The target is a GIY-YIG domain-containing protein from Eubacteriales.

Target sequence: MDRARKKELLQQFKEMKPEMGVYMFKSINTNTVYLGCDKNIKATINGDRFKLNSKNHRCKKLQKDWNENKEENFEIKMVEVLPYDKDESKVDYSEDLKILLEICKDRFIEENVEEI

Its site combines helical residues (Asp96, Ile99, Leu100, Ile103, Arg107, Glu110, Glu111), a stretch of strand (Val79, Glu80, Val81) and loop residues (Leu82, Pro83, Asn112). The binder is an antibody Fv, numbered sequentially along each chain, whose residues carry the label VH or VL.

Starting design: VH: EVQLVESGGGLVQPGGSLRLSCAASYFNISGHALNWVRQAPGKGLEWVGEIKQDYNDETTHYAESVKGRFTISRDDSKNSLYLQMNSLKTEDTAVYYCARGPPWFGGRRLQGSKRNPWGQGTTVTVSS VL: DIVMTQTPLSLSVTPGQPASISCKSSQSLLDDRGINLLNWVLQKPGQSPQRLIYEGSNRASGVPDRFSGSGSGTDFTLKISRVEAEDVGVYYCMQDYDLLTFGQGTKLEIK

Here is the predicted structure of the unmutated complex.
């Protein structure tokens, strides 16, 4: 195994900078929304789908709705993107993501959508 | 329902000062761009200025006609927006409206909302 | 400053007939996400302004579906499919791409 090649691939992965921000699973039937934030939204959505299909998601209300109404009843997407700072030394976005999440929650309150 | 209510208008002499208030209900002003817009008698709408949260800092912008004389501020604990008007001129006579703009975070405009209220306005008359 | 130009400035319409108002901006209002930062605002007689359309084509809350916005970049249109008596007022286009600027207004009257 070529160690220099492995290091090169890891560096390329780090430079990709996956999209971070706020995501949702919004149920059409129940008019409810499950919201979250993460540094890698695509991976988090895919992981949540897998847990829901395996009946192993930690949000029991979401799991019940998923089981009863199936994936087609959900709008699943990124709600807002948090862009990376131009200062590449900034690597901790956890507080920024929490603030962005709270702003996004207000949008659903105004639209009379219940958060679960 | 989300709403904005302006107050503090009145009659003032040229060179005087007046402070307008805009109280917001059923939403938090801290996550939005907020604007003052005015309408002189028989005229169209004219933007006066804006205030918005840019991460940890406030930013303000003003129309050239009021720059240096007007100051926008807000008090998040009272959920209120203010317009301090100094060195008033007869051409500042207008109905003054506050209006909620889009959500803002980190120097970036966020997705718009179906609800973006205007207040009912407060009248400022600058006359000798 | 971004200049907004509306046509016509005055419009007289028979109830039940359509109406169309044009708005042109001095520069593109399309942002880096592909969203047109153009709004339509109605001020009815004796009332404060109210937003009808945001982001080019989205209806604000409570706005009837007879109102529609279209266009992109620099050219925008507000259409009313069937004008009703309560639609009387002054219609403004407003950009929020860089600060705010308004068109001159279009006064809609019933004839």
């Amino acid at each position: 195994m070529d160690r220099a090649r492995k290091k090169e691939l890891l560096q390329q992965f780090k430079e990709m900078k996956p999209e971070m921000g706020v995501y949702m699973f919004k149920s059409i039937n129940t008019n409810t929304v499950y919201l979250g934030c993460d540094k890698n939204i695509k991976a988090t959505i895919n992981g949540d789908r897998f847990k829901l299909n395996s009946k192993n998601h930690r949000c029991k209300k979401l799991q019940k709705d998923w089981n009863e109404n199936k994936e087609e009843n959900f709008e699943i997407k990124m709600v807002e993107v948090l862009p990376y700072d131009k200062d590449e030394s900034k690597v901790d976005y956890s507080e920024d993501l929490k603030i962005l999440l709270e702003i996004c929650k207000d949008r659903f309150i105004e639209e009379n959508v219940e958060e679960i | 329902e989300v709403q904005l209510v302006e107050s503090g208008g009145g009659l003032v002499q040229p060179g005087g000062s007046l402070r307008l208030s805009c109280a917001a209900s059923y939403f938090n002003i801290s996550g939005h761009a907020l604007n003052w817009v005015r309408q002189a008698p028989g005229k169209g709408l004219e933007w006066v200025g804006e205030i918005k949260q840019d991460y940890n800092d406030e930013t303000t912008h003003y129309a050239e006609s009021v720059k240096g004389r007007f100051t926008i501020s807000r008090d998040d604990s009272k959920n209120s927006l203010y317009l301090q008007m100094n060195s008033l001129k007869t051409e500042d006579t207008a109905v003054y409206y506050c209006a909620r703009g889009p959500p803002w975070f980190g120097g970036r405009r966020l997705q718009g909302s179906k609800r973006n209220p205007w207040g009912q306005g407060t009248t400022v008359t600058v006359s000798s | 400053d971004i200049v907004m130009t509306q046509t016509p400035l005055s419009l007289s319409v028979t109830p039940g007939q359509p109406a169309s108002i044009s708005c042109k901006s001095s520069q593109s209002l399309l942002d880096d996400r592909g969203i047109n930062l153009l709004n339509w605002v109605l001020q009815k007689p004796g009332q404060s302004p109210q937003r009808l359309i945001y982001e080019g084509s989205n209806r604000a809350s409570g706005v009837p579906d007879r109102f529609s916005g279209s266009g992109s970049g620099t050219d925008f249109t507000l259409k009313i499919s069937r004008v009703e008596a309560e639609d009387v007022g002054v219609y403004y286009c407003m950009q929020d791409y860089d600060l705010l600027t308004f068109g001159q207004g279009t006064k809609l009257e019933i004839k």

The binder initially meets the site mainly through CDR-H3, where VH Phe105 rests against target Leu82, Asp96, Ile99, Leu100 and Ile103. All structures and binding effects here are inferred by computation, not observed in experiments.

## Candidate 1

Problem: What does VH Gln111Pro, in CDR-H3, do to the starting design?

Solution: It is predicted to be neutral, so the start remains the working design. Glutamine hydrogen-bonds to target Arg107 and, through its backbone, to target Glu80; proline only grazes both. VH Leu110 also loses some packing, but VH Arg108 gains a hydrogen bond to the backbone of target Val81, which may compensate.

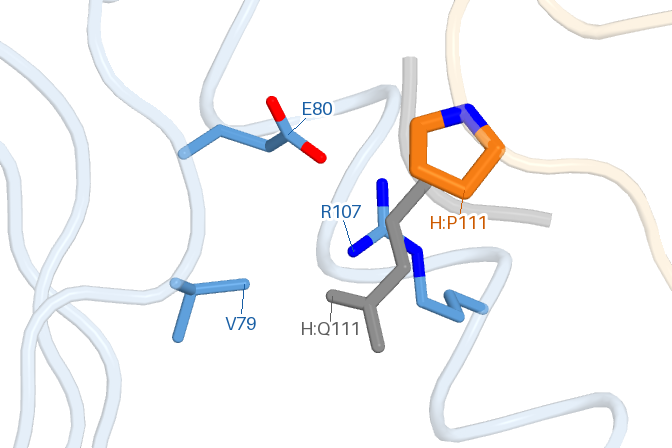
VH Gln111Pro, with the old side chain in gray, the new one in orange, and target Val79, Glu80 and Arg107 in blue. Only one of the repeated predictions is pictured each time, with dashes for its possible hydrogen bonds; the text goes by what most predictions agree on, which may be fewer bonds.

## Candidate 2

Problem: What follows from removing a CDR-H3 proline with VH Pro103Asn?

Solution: The modelled interface improves, and the mutation joins the working design. Both residues merely brush target Ile103, so the contacts do not explain the gain. Removing proline's ring may let the loop settle more comfortably.

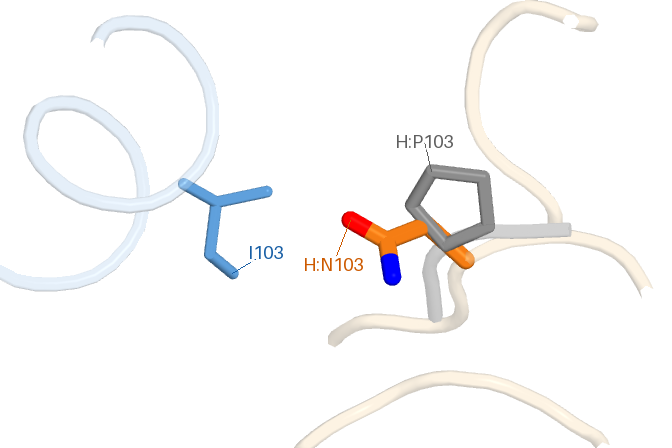
VH Pro103Asn beside target Ile103.

## Candidate 3

Problem: How does CDR-H3 respond to the larger side chain of VH Ser113Tyr?

Solution: Predicted binding is about the same, and serine stays. Its hydrogen bond to target Glu110 gives way to a glancing contact from tyrosine, suggesting that this bond is dispensable in the present loop.

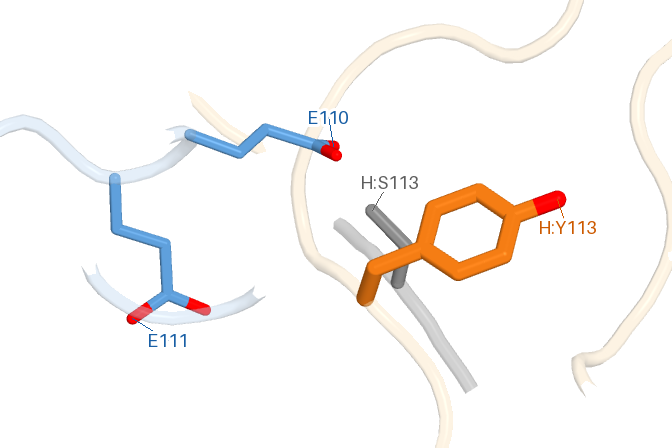
VH Ser113Tyr with target Glu110 and Glu111.

## Candidate 4

Problem: What happens in CDR-H1 with VH His32Ile?

Solution: This is predicted to be strongly deleterious and is dropped. Histidine has no stable contact with the target, yet the isoleucine candidate cannot be placed reliably on the site. Histidine may support the binding loops in a way that a branched, nonpolar side chain cannot.

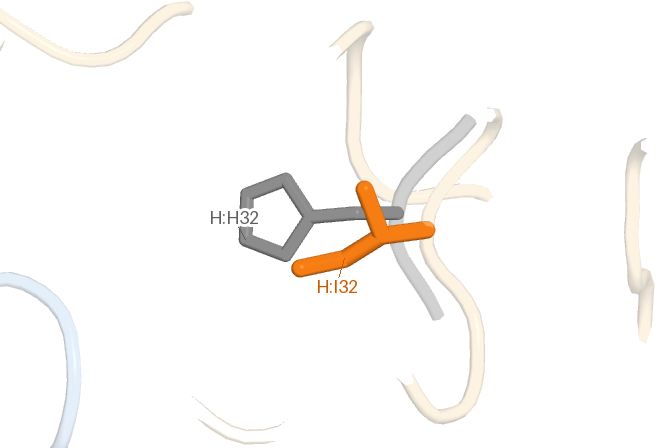
VH His32Ile, with no target residue close enough to draw.

## Candidate 5

Problem: VH Leu110Arg adds a positive charge to CDR-H3. What is the effect?

Solution: It is expected to reduce affinity sharply, so leucine remains. Leucine lies against target Glu80 and Leu100, whereas arginine yields no dependable bound model. Although Glu80 is acidic, the likely cost is putting a charge against the neighbouring hydrophobic surface.

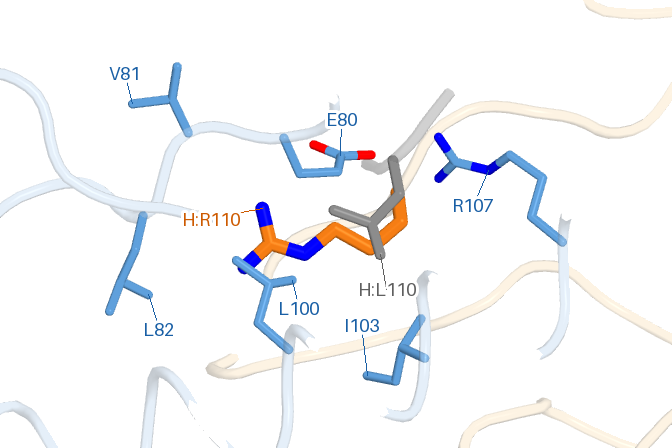
VH Leu110Arg among target Glu80, Val81, Leu82, Leu100, Ile103 and Arg107.

## Candidate 6

Problem: What about a negative charge in the same loop, VH Gln111Asp?

Solution: The modelled interface deteriorates, and glutamine is retained. Its hydrogen bonds to target Glu80 and Arg107 disappear, aspartate sits near the similarly charged Glu80, and VH Arg115 loses its packing against target Glu110. Since proline also gives up those bonds without a net penalty, repulsion is the more plausible cause.

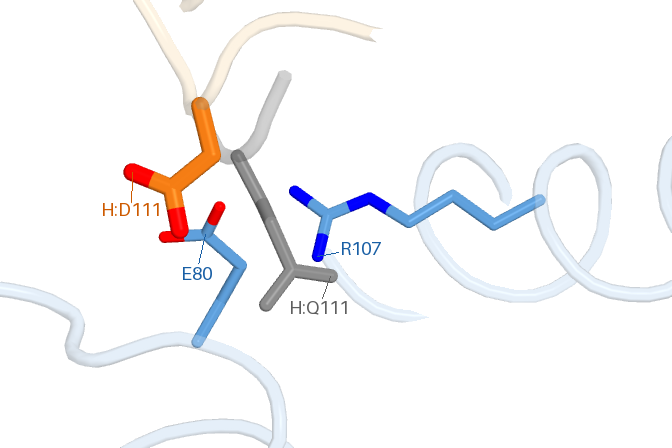
VH Gln111Asp with target Glu80 and Arg107.

## Candidate 7

Problem: How does VH Tyr26Arg+Asn103Tyr, spanning CDR-H1 and CDR-H3, fare?

Solution: The pair is predicted to impair binding severely and is set aside. Beforehand, VH Tyr26 has no lasting target contact and VH Asn103 just reaches target Ile103. Afterwards, the binding arrangement is uncertain. This candidate alone cannot tell us which mutation is responsible.

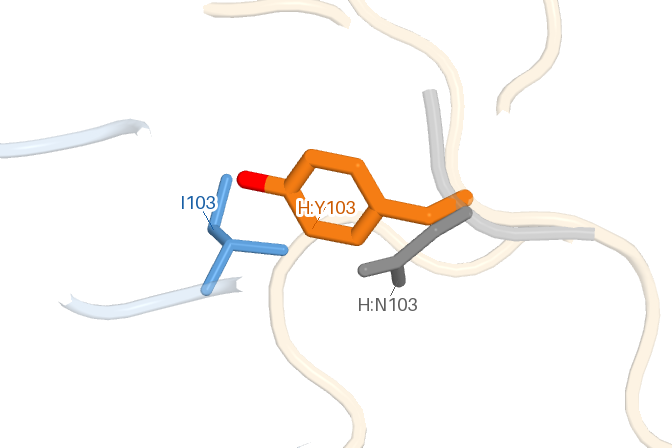
VH Asn103Tyr near target Ile103, with the candidate laid onto the earlier design's pose.

## Candidate 8

Problem: What does VH Arg100Tyr do at the base of CDR-H3?

Solution: It is expected to hurt, so arginine is kept. Arginine forms a salt bridge with target Glu110, while the tyrosine candidate has no trustworthy placement. An uncharged ring cannot reproduce that ion pair, which probably accounts for the loss.

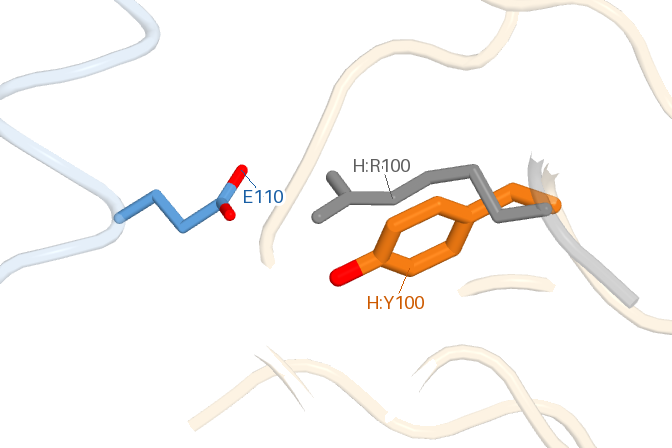
VH Arg100Tyr near target Glu110, with the candidate laid onto the earlier design's pose.

## Candidate 9

Problem: How does VH Lys114Tyr, further along CDR-H3, compare with the working design?

Solution: The prediction is neutral, and lysine stays. Tyrosine preserves the packing against target Glu111 but forfeits lysine's salt bridge to it. Meanwhile, VH Asn103 settles against target Ile103, and VH Gln111 loses its hydrogen bond to target Arg107. These shifts may roughly cancel.

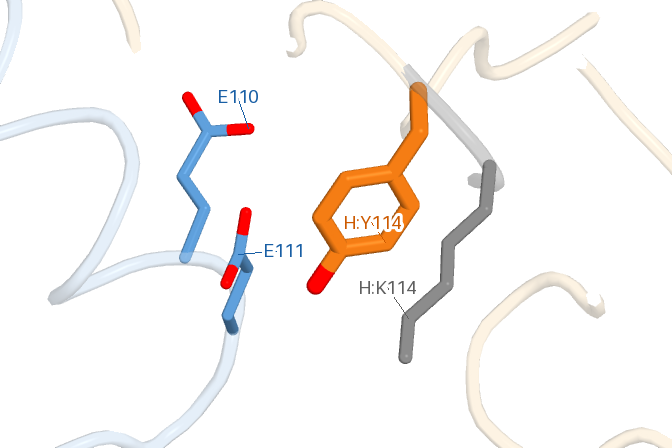
VH Lys114Tyr with target Glu110 and Glu111.

## Candidate 10

Problem: Does removing a hydroxyl from CDR-H1 with VH Tyr26Phe matter?

Solution: Expected affinity hardly moves, and the working design stands. Tyrosine has no persistent target contact and phenylalanine only skims target Glu110, so the hydroxyl appears to contribute little.

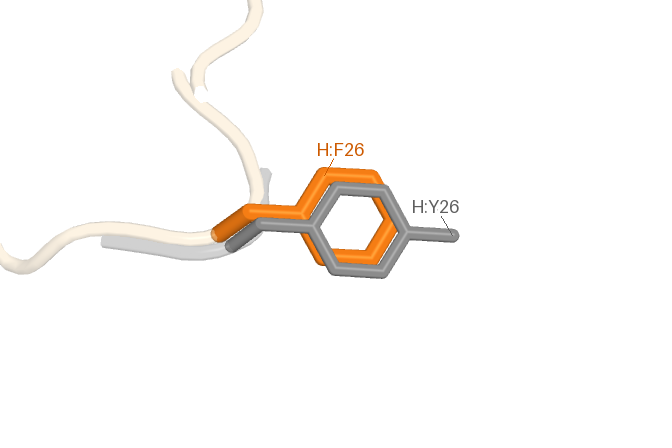
VH Tyr26Phe, with no target residue near enough to show.

## Candidate 11

Problem: What does VH Tyr26Arg do on its own?

Solution: It is predicted to be neutral and is not adopted. Neither residue engages the target consistently. The loss in candidate 7 therefore points to VH Asn103Tyr, alone or in combination, perhaps because the loop cannot accommodate a bulky ring there.

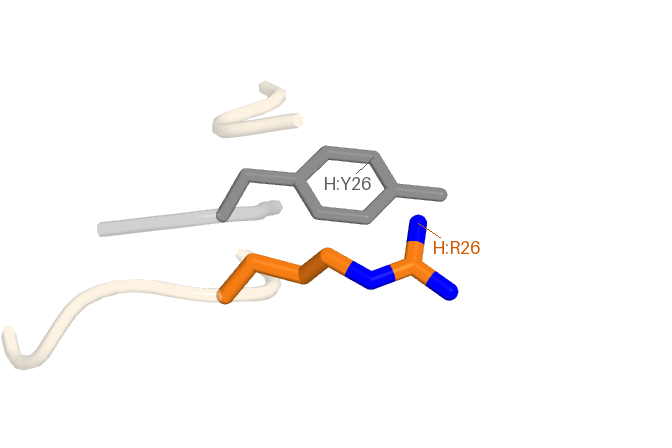
VH Tyr26Arg, with no target residue within drawing range.

## Candidate 12

Problem: What comes of adding a side chain in CDR-H3 with VH Gly106Leu?

Solution: The mutation is predicted to be beneficial and is carried forward. Glycine makes no sustained contact, whereas leucine rests against target Asp96. It probably extends the surface covered by neighbouring VH Phe105, since even an acidic residue offers carbon atoms for packing.

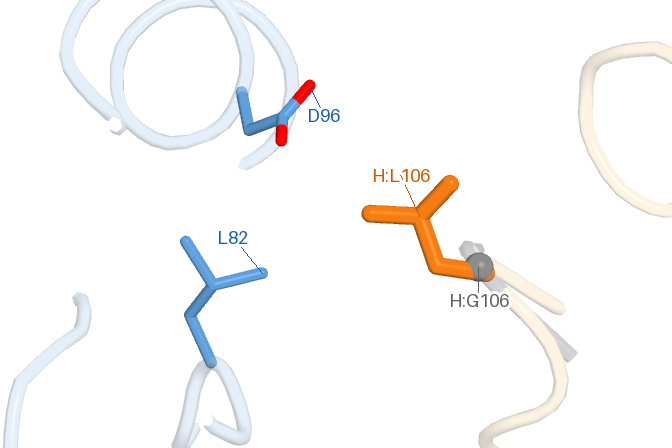
VH Gly106Leu with target Leu82 and Asp96.

## Candidate 13

Problem: How does CDR-H3 take VH Arg108Leu+Gly112Pro?

Solution: Together they are expected to enhance affinity, and both enter the working design. Leucine lies against target Pro83, as arginine does, and proline lightly touches target Arg107 and Glu111, where glycine has no regular contact.

Between them, VH Gln111 gains a hydrogen bond to the backbone of target Val79 and packing against target Glu80. It now bonds to target Arg107 through its own backbone instead of its side chain. VH Tyr55 loses its packing against target Ile99. Proline may stiffen a useful loop shape, but neither mutation can be credited separately.

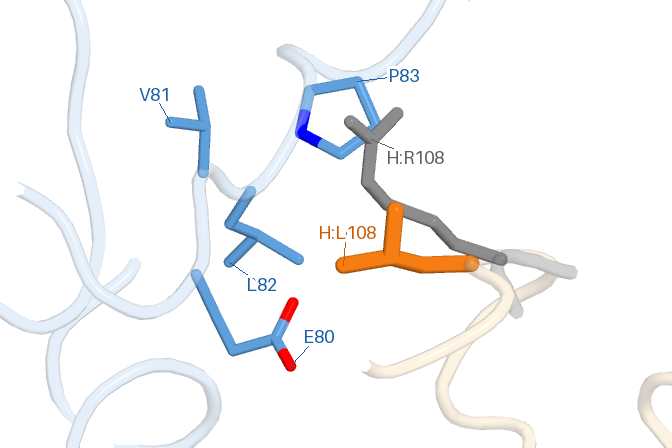
VH Arg108Leu with target Glu80, Val81, Leu82 and Pro83.

## Candidate 14

Problem: What results from VH Leu108Arg+Ser113Gly, both in CDR-H3?

Solution: The modelled interface deteriorates greatly, and the pair is discarded. The restored arginine keeps contact with target Pro83 and adds a hydrogen bond to the backbone of target Val81. Glycine, however, loses serine's packing against target Arg107 and its hydrogen bond to target Glu110, while VH Gln111 stops packing against target Glu80. The contacts cast suspicion on glycine without isolating it.

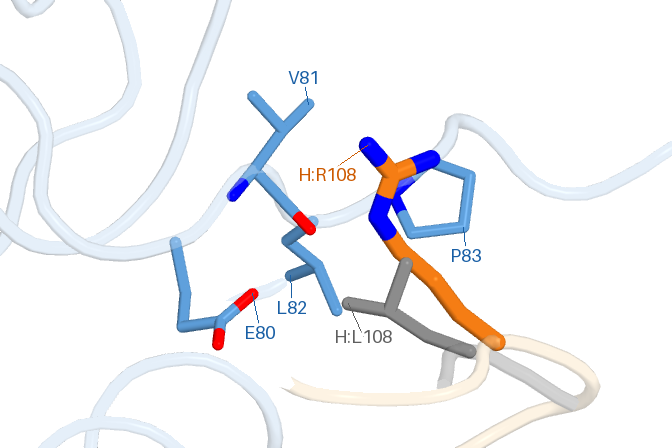
VH Leu108Arg with target Glu80, Val81, Leu82 and Pro83.

## Candidate 15

Problem: Does a larger ring in CDR-H1, VH Phe27Trp, make a difference?

Solution: Computed binding is essentially unchanged, so phenylalanine remains. Either ring only grazes target Glu110, and the added surface apparently finds nothing more to cover.

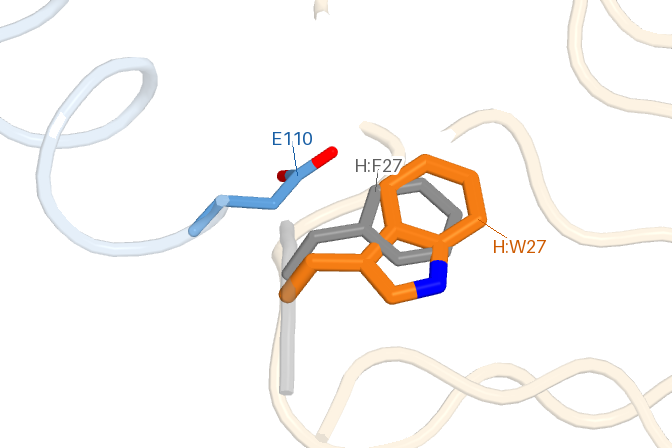
VH Phe27Trp near target Glu110.

## Candidate 16

Problem: What does VH Ser113Gly do on its own?

Solution: It is expected to hurt badly, and serine is retained. Packing against target Arg107 and the hydrogen bond to target Glu110 dwindle to faint contacts, so this mutation could account for candidate 14. Yet tyrosine loses that bond without penalty in the earlier loop. Glycine's flexibility or lack of a side chain may be the real cost, or serine may matter more beside VH Pro112.

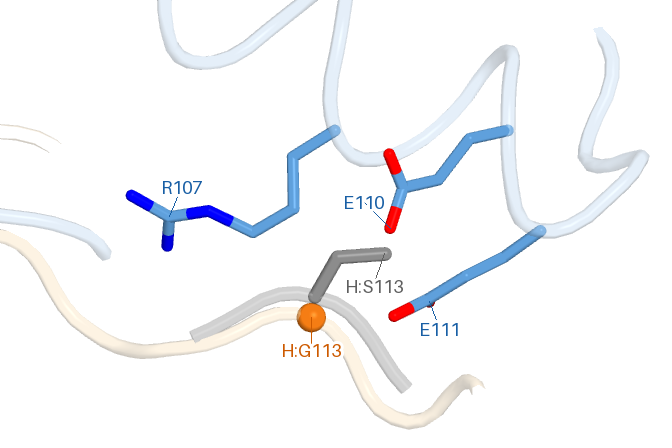
VH Ser113Gly with target Arg107, Glu110 and Glu111.

## Candidate 17

Problem: How does lysine fare in CDR-H3, as VH Leu110Lys?

Solution: It is predicted to impair binding greatly, so leucine stays. Leucine nestles against target Glu80, Leu100 and Ile103, while lysine leaves no convincing bound arrangement. As with arginine, a charged tip seems poorly suited to this largely nonpolar patch.

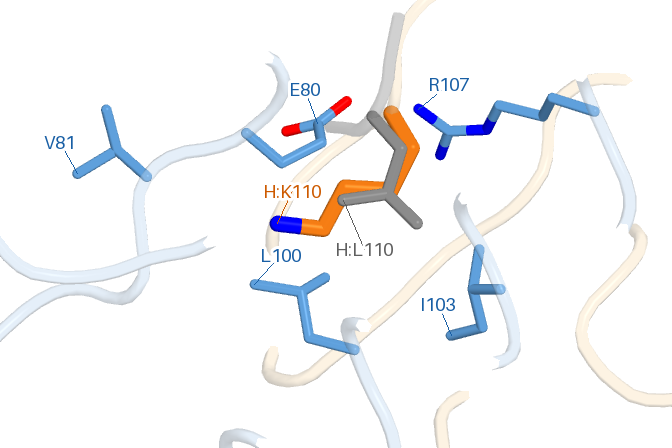
VH Leu110Lys among target Glu80, Val81, Leu100, Ile103 and Arg107.

## What the target asks of a binder

The best design in the series carries VH Pro103Asn+Gly106Leu+Arg108Leu+Gly112Pro, with VL unchanged. It is predicted to bind far better than the start, and its interface is modelled with confidence.

Final design: VH: EVQLVESGGGLVQPGGSLRLSCAASYFNISGHALNWVRQAPGKGLEWVGEIKQDYNDETTHYAESVKGRFTISRDDSKNSLYLQMNSLKTEDTAVYYCARGPNWFLGLRLQPSKRNPWGQGTTVTVSS VL: DIVMTQTPLSLSVTPGQPASISCKSSQSLLDDRGINLLNWVLQKPGQSPQRLIYEGSNRASGVPDRFSGSGSGTDFTLKISRVEAEDVGVYYCMQDYDLLTFGQGTKLEIK

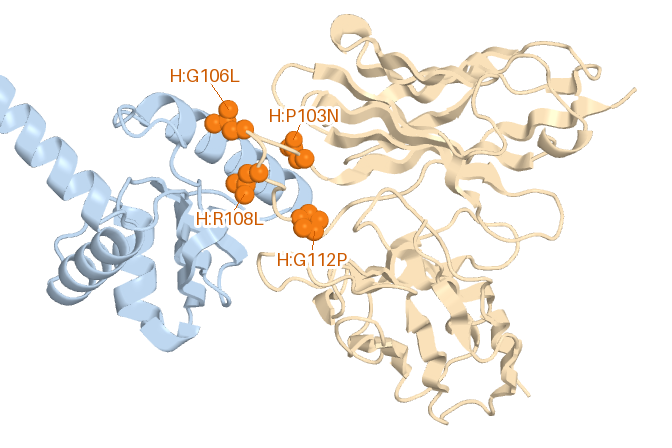
The whole final complex, with the target in pale blue, the binder in pale orange and the side chains that differ from the start as orange spheres.

The predictions favor a CDR-H3 that covers target Leu82, Ile99, Leu100 and Ile103 with nonpolar side chains. VH Phe105 and Leu110 provide that cover, although the case for Phe105 rests on contacts alone. VH Leu106 extends it at target Asp96, and VH Leu108, favored together with VH Pro112, meets target Pro83. At VH position 103, asparagine is preferred to proline.

Around this patch, the models favor polar partners. VH Gln111 hydrogen-bonds to the target strand and Arg107. Target Glu110 takes a salt bridge from VH Arg100 and hydrogen bonds from VH Ser113 and Arg115. VH Lys114 meets target Glu111, though tyrosine does about as well, and the mutations tried alone at VH positions 26 and 27 change little.

The predictions argue against a positive charge at VH 110, an acid at VH 111, glycine at VH 113, and tyrosine at VH 100 or, probably, VH 103. They also favor keeping VH His32 over isoleucine, a reminder that a residue can matter without steadily touching the target.